The target was a bacterial hemolysin.

Target sequence: MQYSSQWENASLTEAINRFAPNAKPVETSKGKVIYSNNKTGVSVVYDKNGNYFRIEDTTRPRGRNYLDINGNDMNNEIVNGKQRGRNRADYQKITHFNNTD

Starting binder sequence: MTKSQKKLLKLAKELSPEELKIFLEIFSANLGDKLKTADSIKEAKEETAEEIVESFEGYGDIYGGDFKEFLTQYQEKLRKAQ

In silico complex, binder last:
């Protein structure tokens, strides 16, 4: 990830409390720590090495299944009243969160 | 072809006929969605390839696994969403 200076900033603890309350952390072999909400299918995915996280909607089939800090789907945007696909760079910026804790 | 299209072709070459059917199902569904918002068929194909490659790379960054495993989990999610 070469763009971390352009990413949003947010508290990991606050995101866990909001999206995956009381989740037990699960560590992957790739250095990720996953906090899952089995009721909603939403997970907070923390990268220990980069000290950043994303919020994943694991129920989505499209592959761009990350959310903004408010839990909104950011794959598309409205331009002049019409829905259009969001620019990849903009999508990456608003769906990665540098941890402020 | 774009970099994403070239990468996707390279990955697809390694698939069995059964796995290729899964891939084509996923590609077709993504392409259908992109056609709703793209300016051209060419652009829709390019965006489809980019999204699938991005998704595969993101999956691997979290879980590891190969392209076949990625395709299977994607197909399951796609069918549940219908």
């Amino acid at each position: 990830m070469q763009y971390s200076s352009q990413w949003e900033n947010a508290s990991l603890t606050e995101a866990i409390n909001r999206f995956a309350p009381n989740a037990k952390p699960v560590e992957t072999s790739k250095g990720k720590v996953i906090y899952s909400n089995n009721k909603t299918g939403v997970s907070v995915v923390y990268d220990k090495n980069g000290n950043y996280f994303r919020i994943e909607d694991t129920t989505r089939p499209r592959g761009r299944n990350y959310l903004d800090i408010n839990g909104n789907d950011m794959n598309n945007e409205i331009v002049n009243g019409k829905q259009r696909g969001r620019n990849r760079a903009d999508y990456q910026k608003i769906t990665h969160f540098n941890n402020t804790d | 072809m774009t970099k994403s299209q070239k990468k996707l072709l390279k990955l697809a070459k390694e698939l069995s006929p059964e796995e290729l059917k899964i891939f084509l199902e996923i590609f077709s569904a993504n392409l259908g969605d992109k056609l709703k918002t793209a300016d051209s068929i060419k652009e829709a194909k390019e965006e489809t390839a980019e999204e699938i490659v991005e998704s595969f790379e993101g999956y691997g960054d979290i879980y590891g696994g190969d392209f076949k495993e990625f395709l299977t989990q994607y197909q399951e999610k796609l069918r549940k969403a219908q």

All structures and changes in binding described here were computed predictions, not measurements.

## Variant Y63Q

In the Y63Q variant, predicted recognition of the target was poorer. The tyrosine, on binder helix 3, had rested against target I34, whereas the variant could not be placed reliably. Glutamine may have been a poor substitute for an aromatic ring beside this hydrophobic residue.

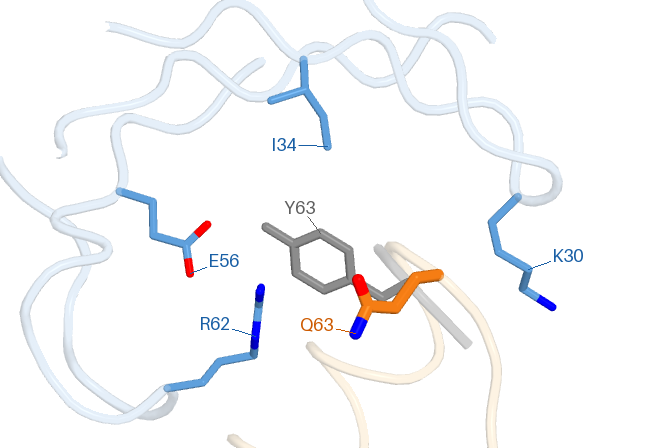
Y63Q beside target K30, I34, E56 and R62, with the old side chain gray, the new one orange and target residues blue. Dashes in these pictures mark polar contacts in a single prediction; the text counts only contacts that most of the models share.

## Variant T37S/E50I

Together, T37S and E50I left predicted binding about the same. On binder helix 2, serine gave up the threonine's contacts with target Q83 and R84, while I50 on helix 3 only grazed target R88. These contacts appeared dispensable, and the starting design remained the parent sequence.

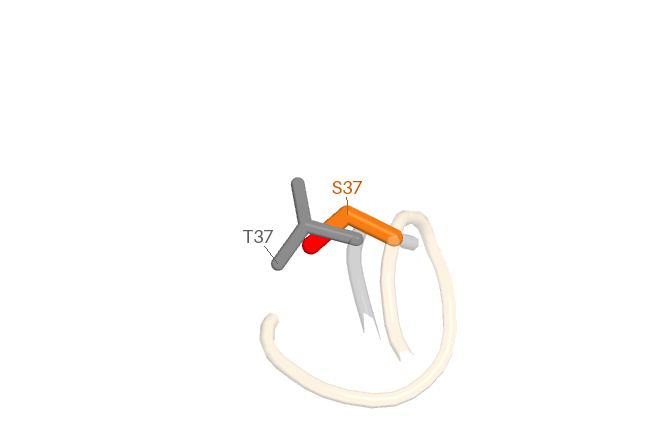
T37S, with the old binder superimposed on the new pose.

## Variant L78R

Adding L78R to the binder was expected to weaken binding. Both side chains at this helix 4 position lay against target P61, so the contacts did not explain the decline.

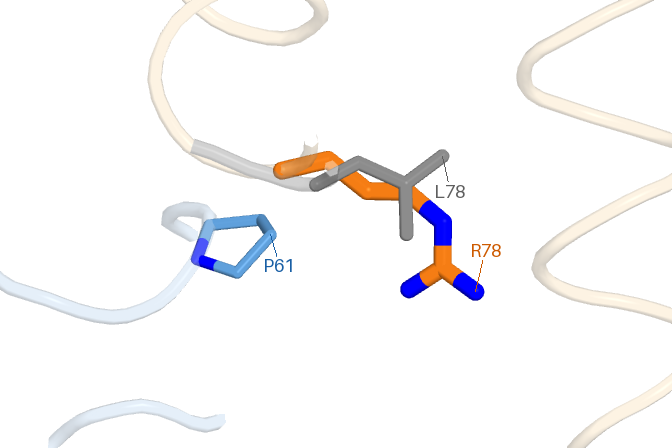
L78R beside target P61.

## Variant T37Y

Benchmarked against the parent sequence, the T37Y variant ranked about equally for predicted binding. Tyrosine kept the contact with target Q83 but not R84. Position 37 thus seemed to tolerate both smaller and larger side chains, and the threonine was retained.

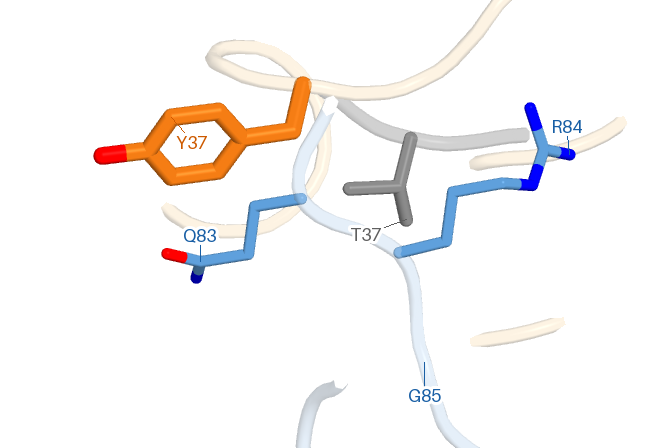
T37Y beside target Q83, R84 and G85.

## Variant D39W/D61Q

In the D39W/D61Q variant, modelled recognition was far poorer. Binder D39, in a loop, had no stable partner, and D61 on helix 3 only brushed target K30 and K32. No reliable pose emerged, although removing two negative charges may have reduced attraction to this basic surface.

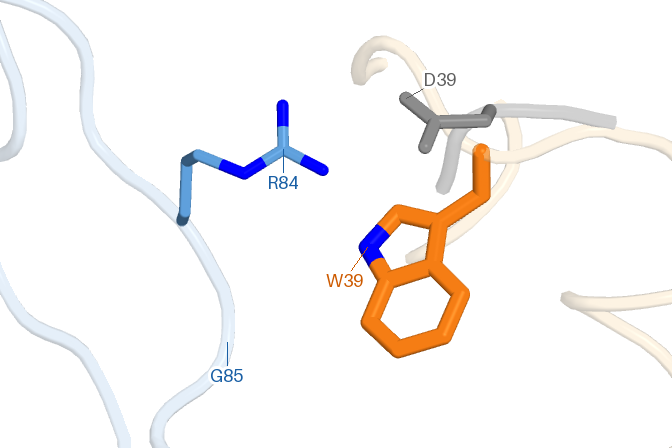
D39W superimposed on the earlier pose, beside target R84 and G85.

## Variant I62F/K77L

For I62F with K77L, the prediction was worse binding. On binder helix 3, I62 had fitted against target K32 and V45, its backbone hydrogen-bonding to T28. On helix 4, K77 had hydrogen-bonded to the target T58 backbone and touched R60 and P61. The variant's placement was uncertain, and either the bulkier ring or the lost amine could have been responsible.

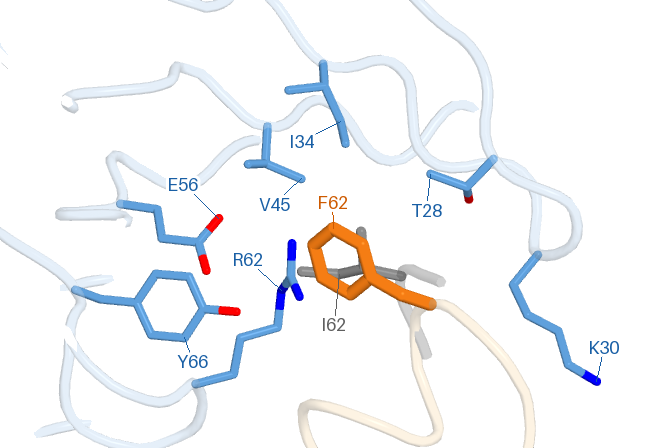
I62F among target residues including T28, I34, V45 and Y66.

## Variant S55N/I62T

Introducing S55N and I62T was predicted to make binding weaker. Binder S55, on helix 3, had hydrogen-bonded to the backbone of target G63, and threonine offered less hydrophobic surface than isoleucine for target V45. Without a dependable pose or single mutants, their effects could not be separated.

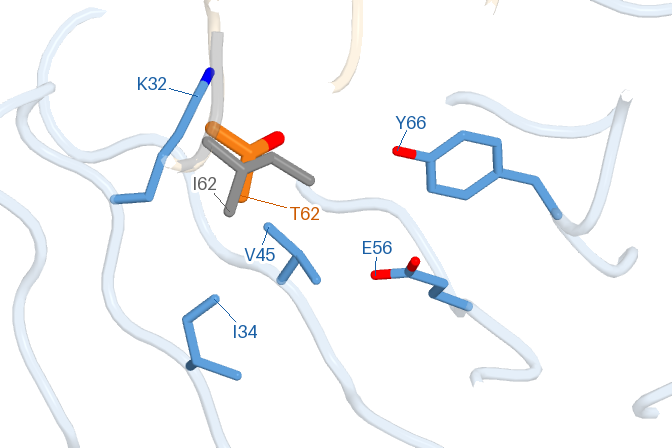
I62T among target K32, I34, V45, E56 and Y66.

## Variant D61R/Y63A

Against the parent sequence, still the starting design, the D61R/Y63A variant ranked far lower for computed binding. It removed the ring that had met target I34 and introduced positive charge where aspartate had bordered target K30 and K32. Both were plausible liabilities, but the bound arrangement was unresolved.

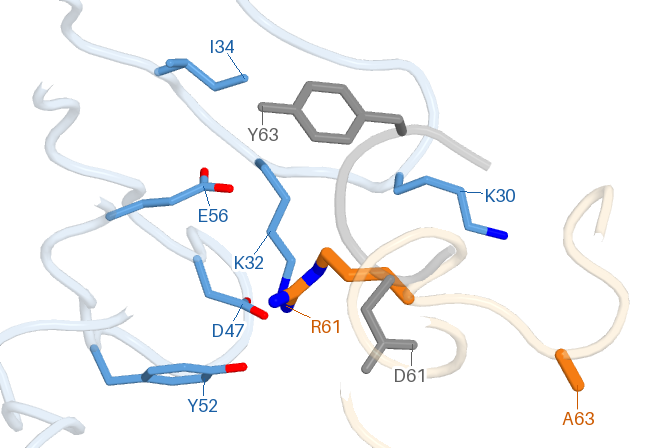
D61R and Y63A superimposed on the earlier pose, near target K30, K32, I34 and E56.

## Variant E51D

In the E51D variant, predicted recognition was far better. Glutamate on binder helix 3 had merely lain against target R64, whereas aspartate, one methylene shorter, also formed a salt bridge with it. On helix 2, A29 and N30 gained contact with target R62, and N30 replaced binder S55 as a hydrogen-bond partner of the target G63 backbone. The shorter acid may have let this target loop settle against both helices. The variant became the parent sequence.

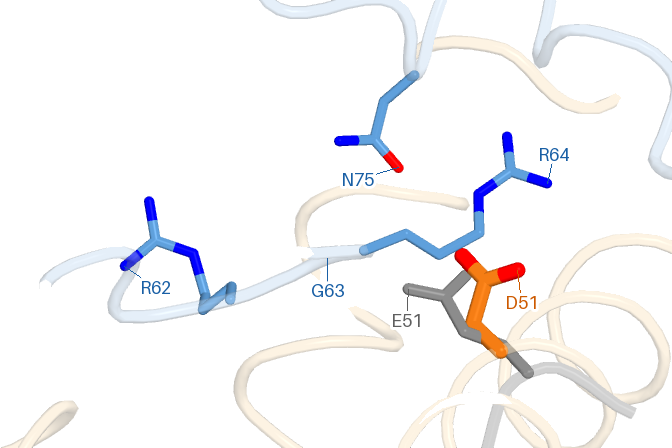
E51D beside target R62, G63, R64 and N75.

## Variant E50S/D51S

For E50S with D51S, the prediction was far worse binding. The two acids had formed salt bridges with target R88 and R64, respectively, while neither serine held a steady contact. The new contacts of binder A29 and N30 also disappeared. The earlier tolerance of E50I suggested that D51 was the greater loss, though this was not isolated.

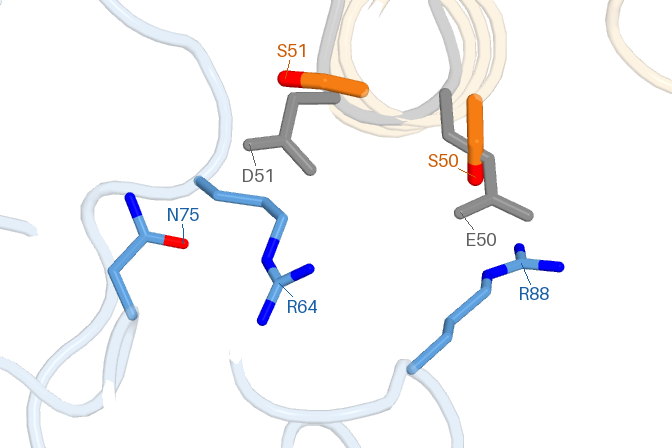
E50S and D51S near target R64, N75 and R88.

## Variant E54R/Y63F

Adding E54R and Y63F was expected to make binding much weaker. Binder E54, on helix 3, had formed a salt bridge with target R88 and a hydrogen bond with Q92. Arginine lost both and brought positive charge close to target R64 and R88. Because binder F63 still met target I34, and added T28 and R62, repulsion seemed the likelier explanation, although unproven.

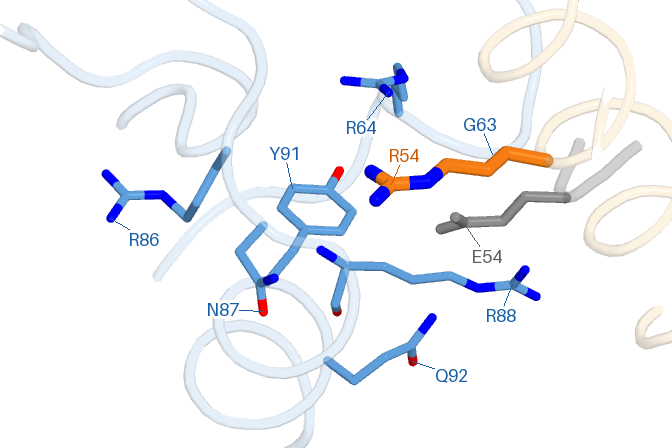
E54R among target residues including R64, R88, Y91 and Q92.

## Variant G58N/Y74Q

Compared with the parent sequence, the G58N/Y74Q variant ranked higher for predicted binding. On binder helix 3, asparagine settled against target Y66, which glycine had scarcely reached. On helix 4, glutamine surrendered the tyrosine's contacts with target R62 and G63, while binder K77 regained its hydrogen bond to the target T58 backbone. The gains apparently outweighed the losses, and both mutations were carried forward.

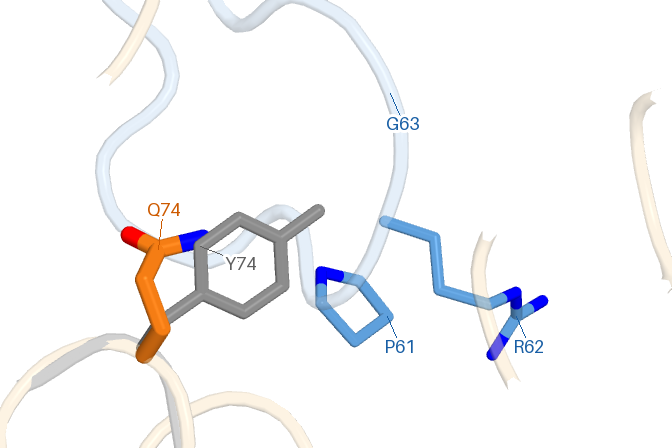
Y74Q near target P61, R62 and G63.

## Variant D51K/G60D

In the D51K/G60D variant, computed recognition was far poorer. Binder D51 had paired with target R64 and R88, whereas G60, also on helix 3, only skimmed target K30. No trustworthy pose was obtained, but a lysine facing two arginines would plausibly have turned attraction into repulsion. A contribution from G60D could not be excluded.

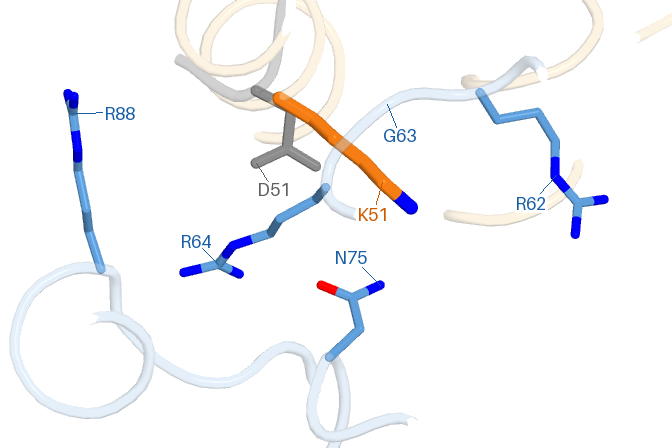
D51K near target residues including R64 and R88.

## Variant N58D/I62T

For N58D with I62T, the prediction was better binding. Aspartate kept the contact with target Y66 and added a salt bridge to R54 and a hydrogen bond to Q92. Threonine preserved the backbone hydrogen bond to target T28, exchanging contacts with K32 and V45 for a hydrogen bond to Y66. Binder E54 also gained a salt bridge to target R64, while binder E50 lost its bridge to target R88.

I62T had earlier fared worse alongside S55N, so its value may have depended on its neighbours, or the accompanying mutations may have driven both outcomes. The pair entered the parent sequence.

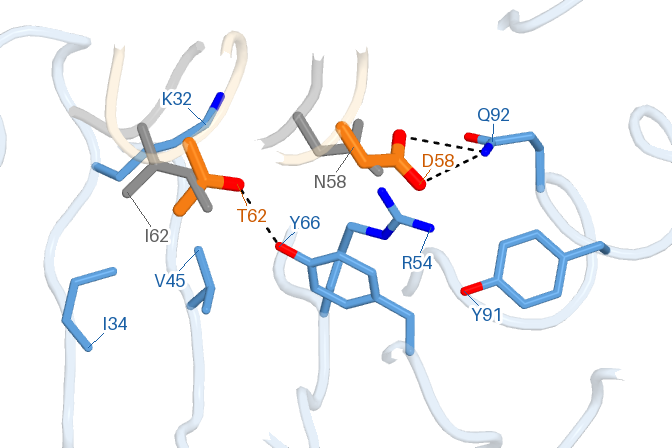
N58D and I62T among target residues including V45, R54, Y66 and Q92.

## Variant L9K/Q73L

Adding L9K and Q73L was expected to make binding essentially no different. These positions, on binder helices 1 and 4, made no lasting contact with the target before or after mutation. Neither change was kept.

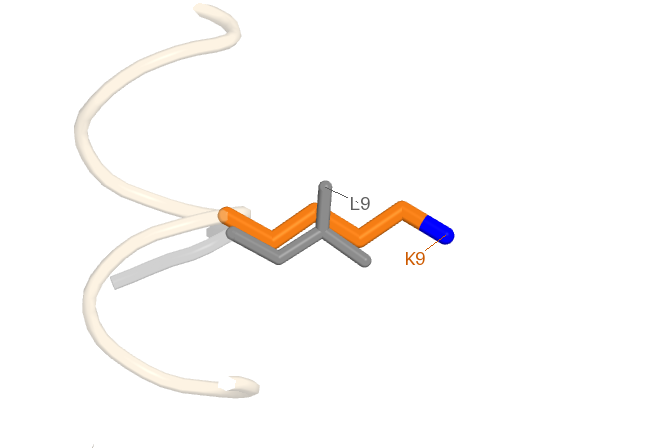
L9K, with no target residue near enough to be drawn.

## Variant D33N/E57D

Relative to the parent sequence, the D33N/E57D variant ranked far lower for modelled binding. On binder helix 2, neutral asparagine lost the salt bridge to target R62. On helix 3, aspartate kept the glutamate's charge but no longer reached target R88. Binder A29 and N30 also lost their contacts. Either broken salt bridge could have accounted for the decline.

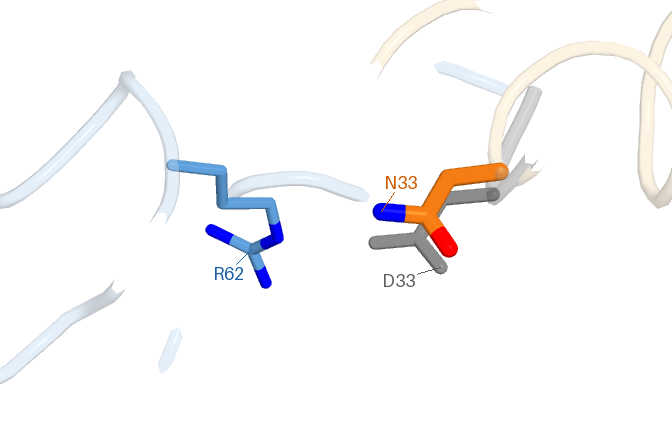
D33N beside target R62.

## The resulting design

The best design was the N58D/I62T variant, which differed from the start by E51D, G58D, I62T and Y74Q. Its predicted binding was far better than that of the start, and its interface was modelled with confidence.

Final binder sequence: MTKSQKKLLKLAKELSPEELKIFLEIFSANLGDKLKTADSIKEAKEETAEDIVESFEDYGDTYGGDFKEFLTQQQEKLRKAQ

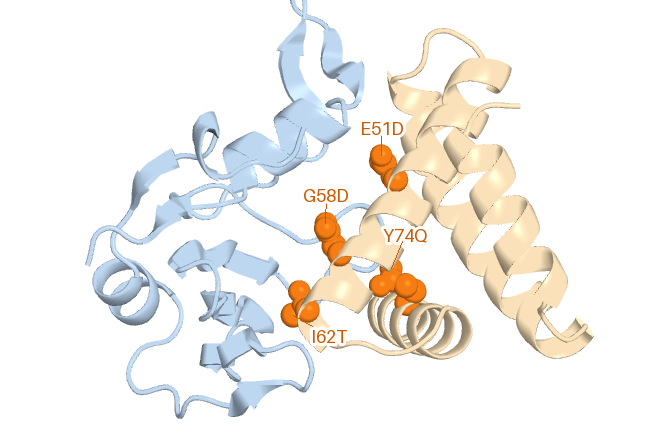
The final complex, with the target pale blue, the binder pale orange and side chains that differ from the start as orange spheres.

## What the predictions favored

The predictions favored an acidic binder face matched to the target's arginines. Helix 3 carried most of it, with D51 and E54 paired to target R64, E57 to target R88, and D58 to target R54. From helix 2, A29, N30 and D33 held the target loop around R62. Reach appeared to matter alongside charge, since aspartate far outperformed glutamate at position 51 but lost the salt bridge at position 57.

Around these acids, the preferred binder placed a small hydrogen-bonding threonine at 62 beside target Y66, a tyrosine at 63 against target E56, and lysine and leucine at 77 and 78 along the target loop from T58 to R62. Positions 9, 37, 50, 73 and 74 appeared more permissive. The predictions argued against Y63Q and L78R, and most strongly against variants that neutralized or reversed acids at 33, 39, 51, 54 or 61, although each of those was tested together with a second mutation.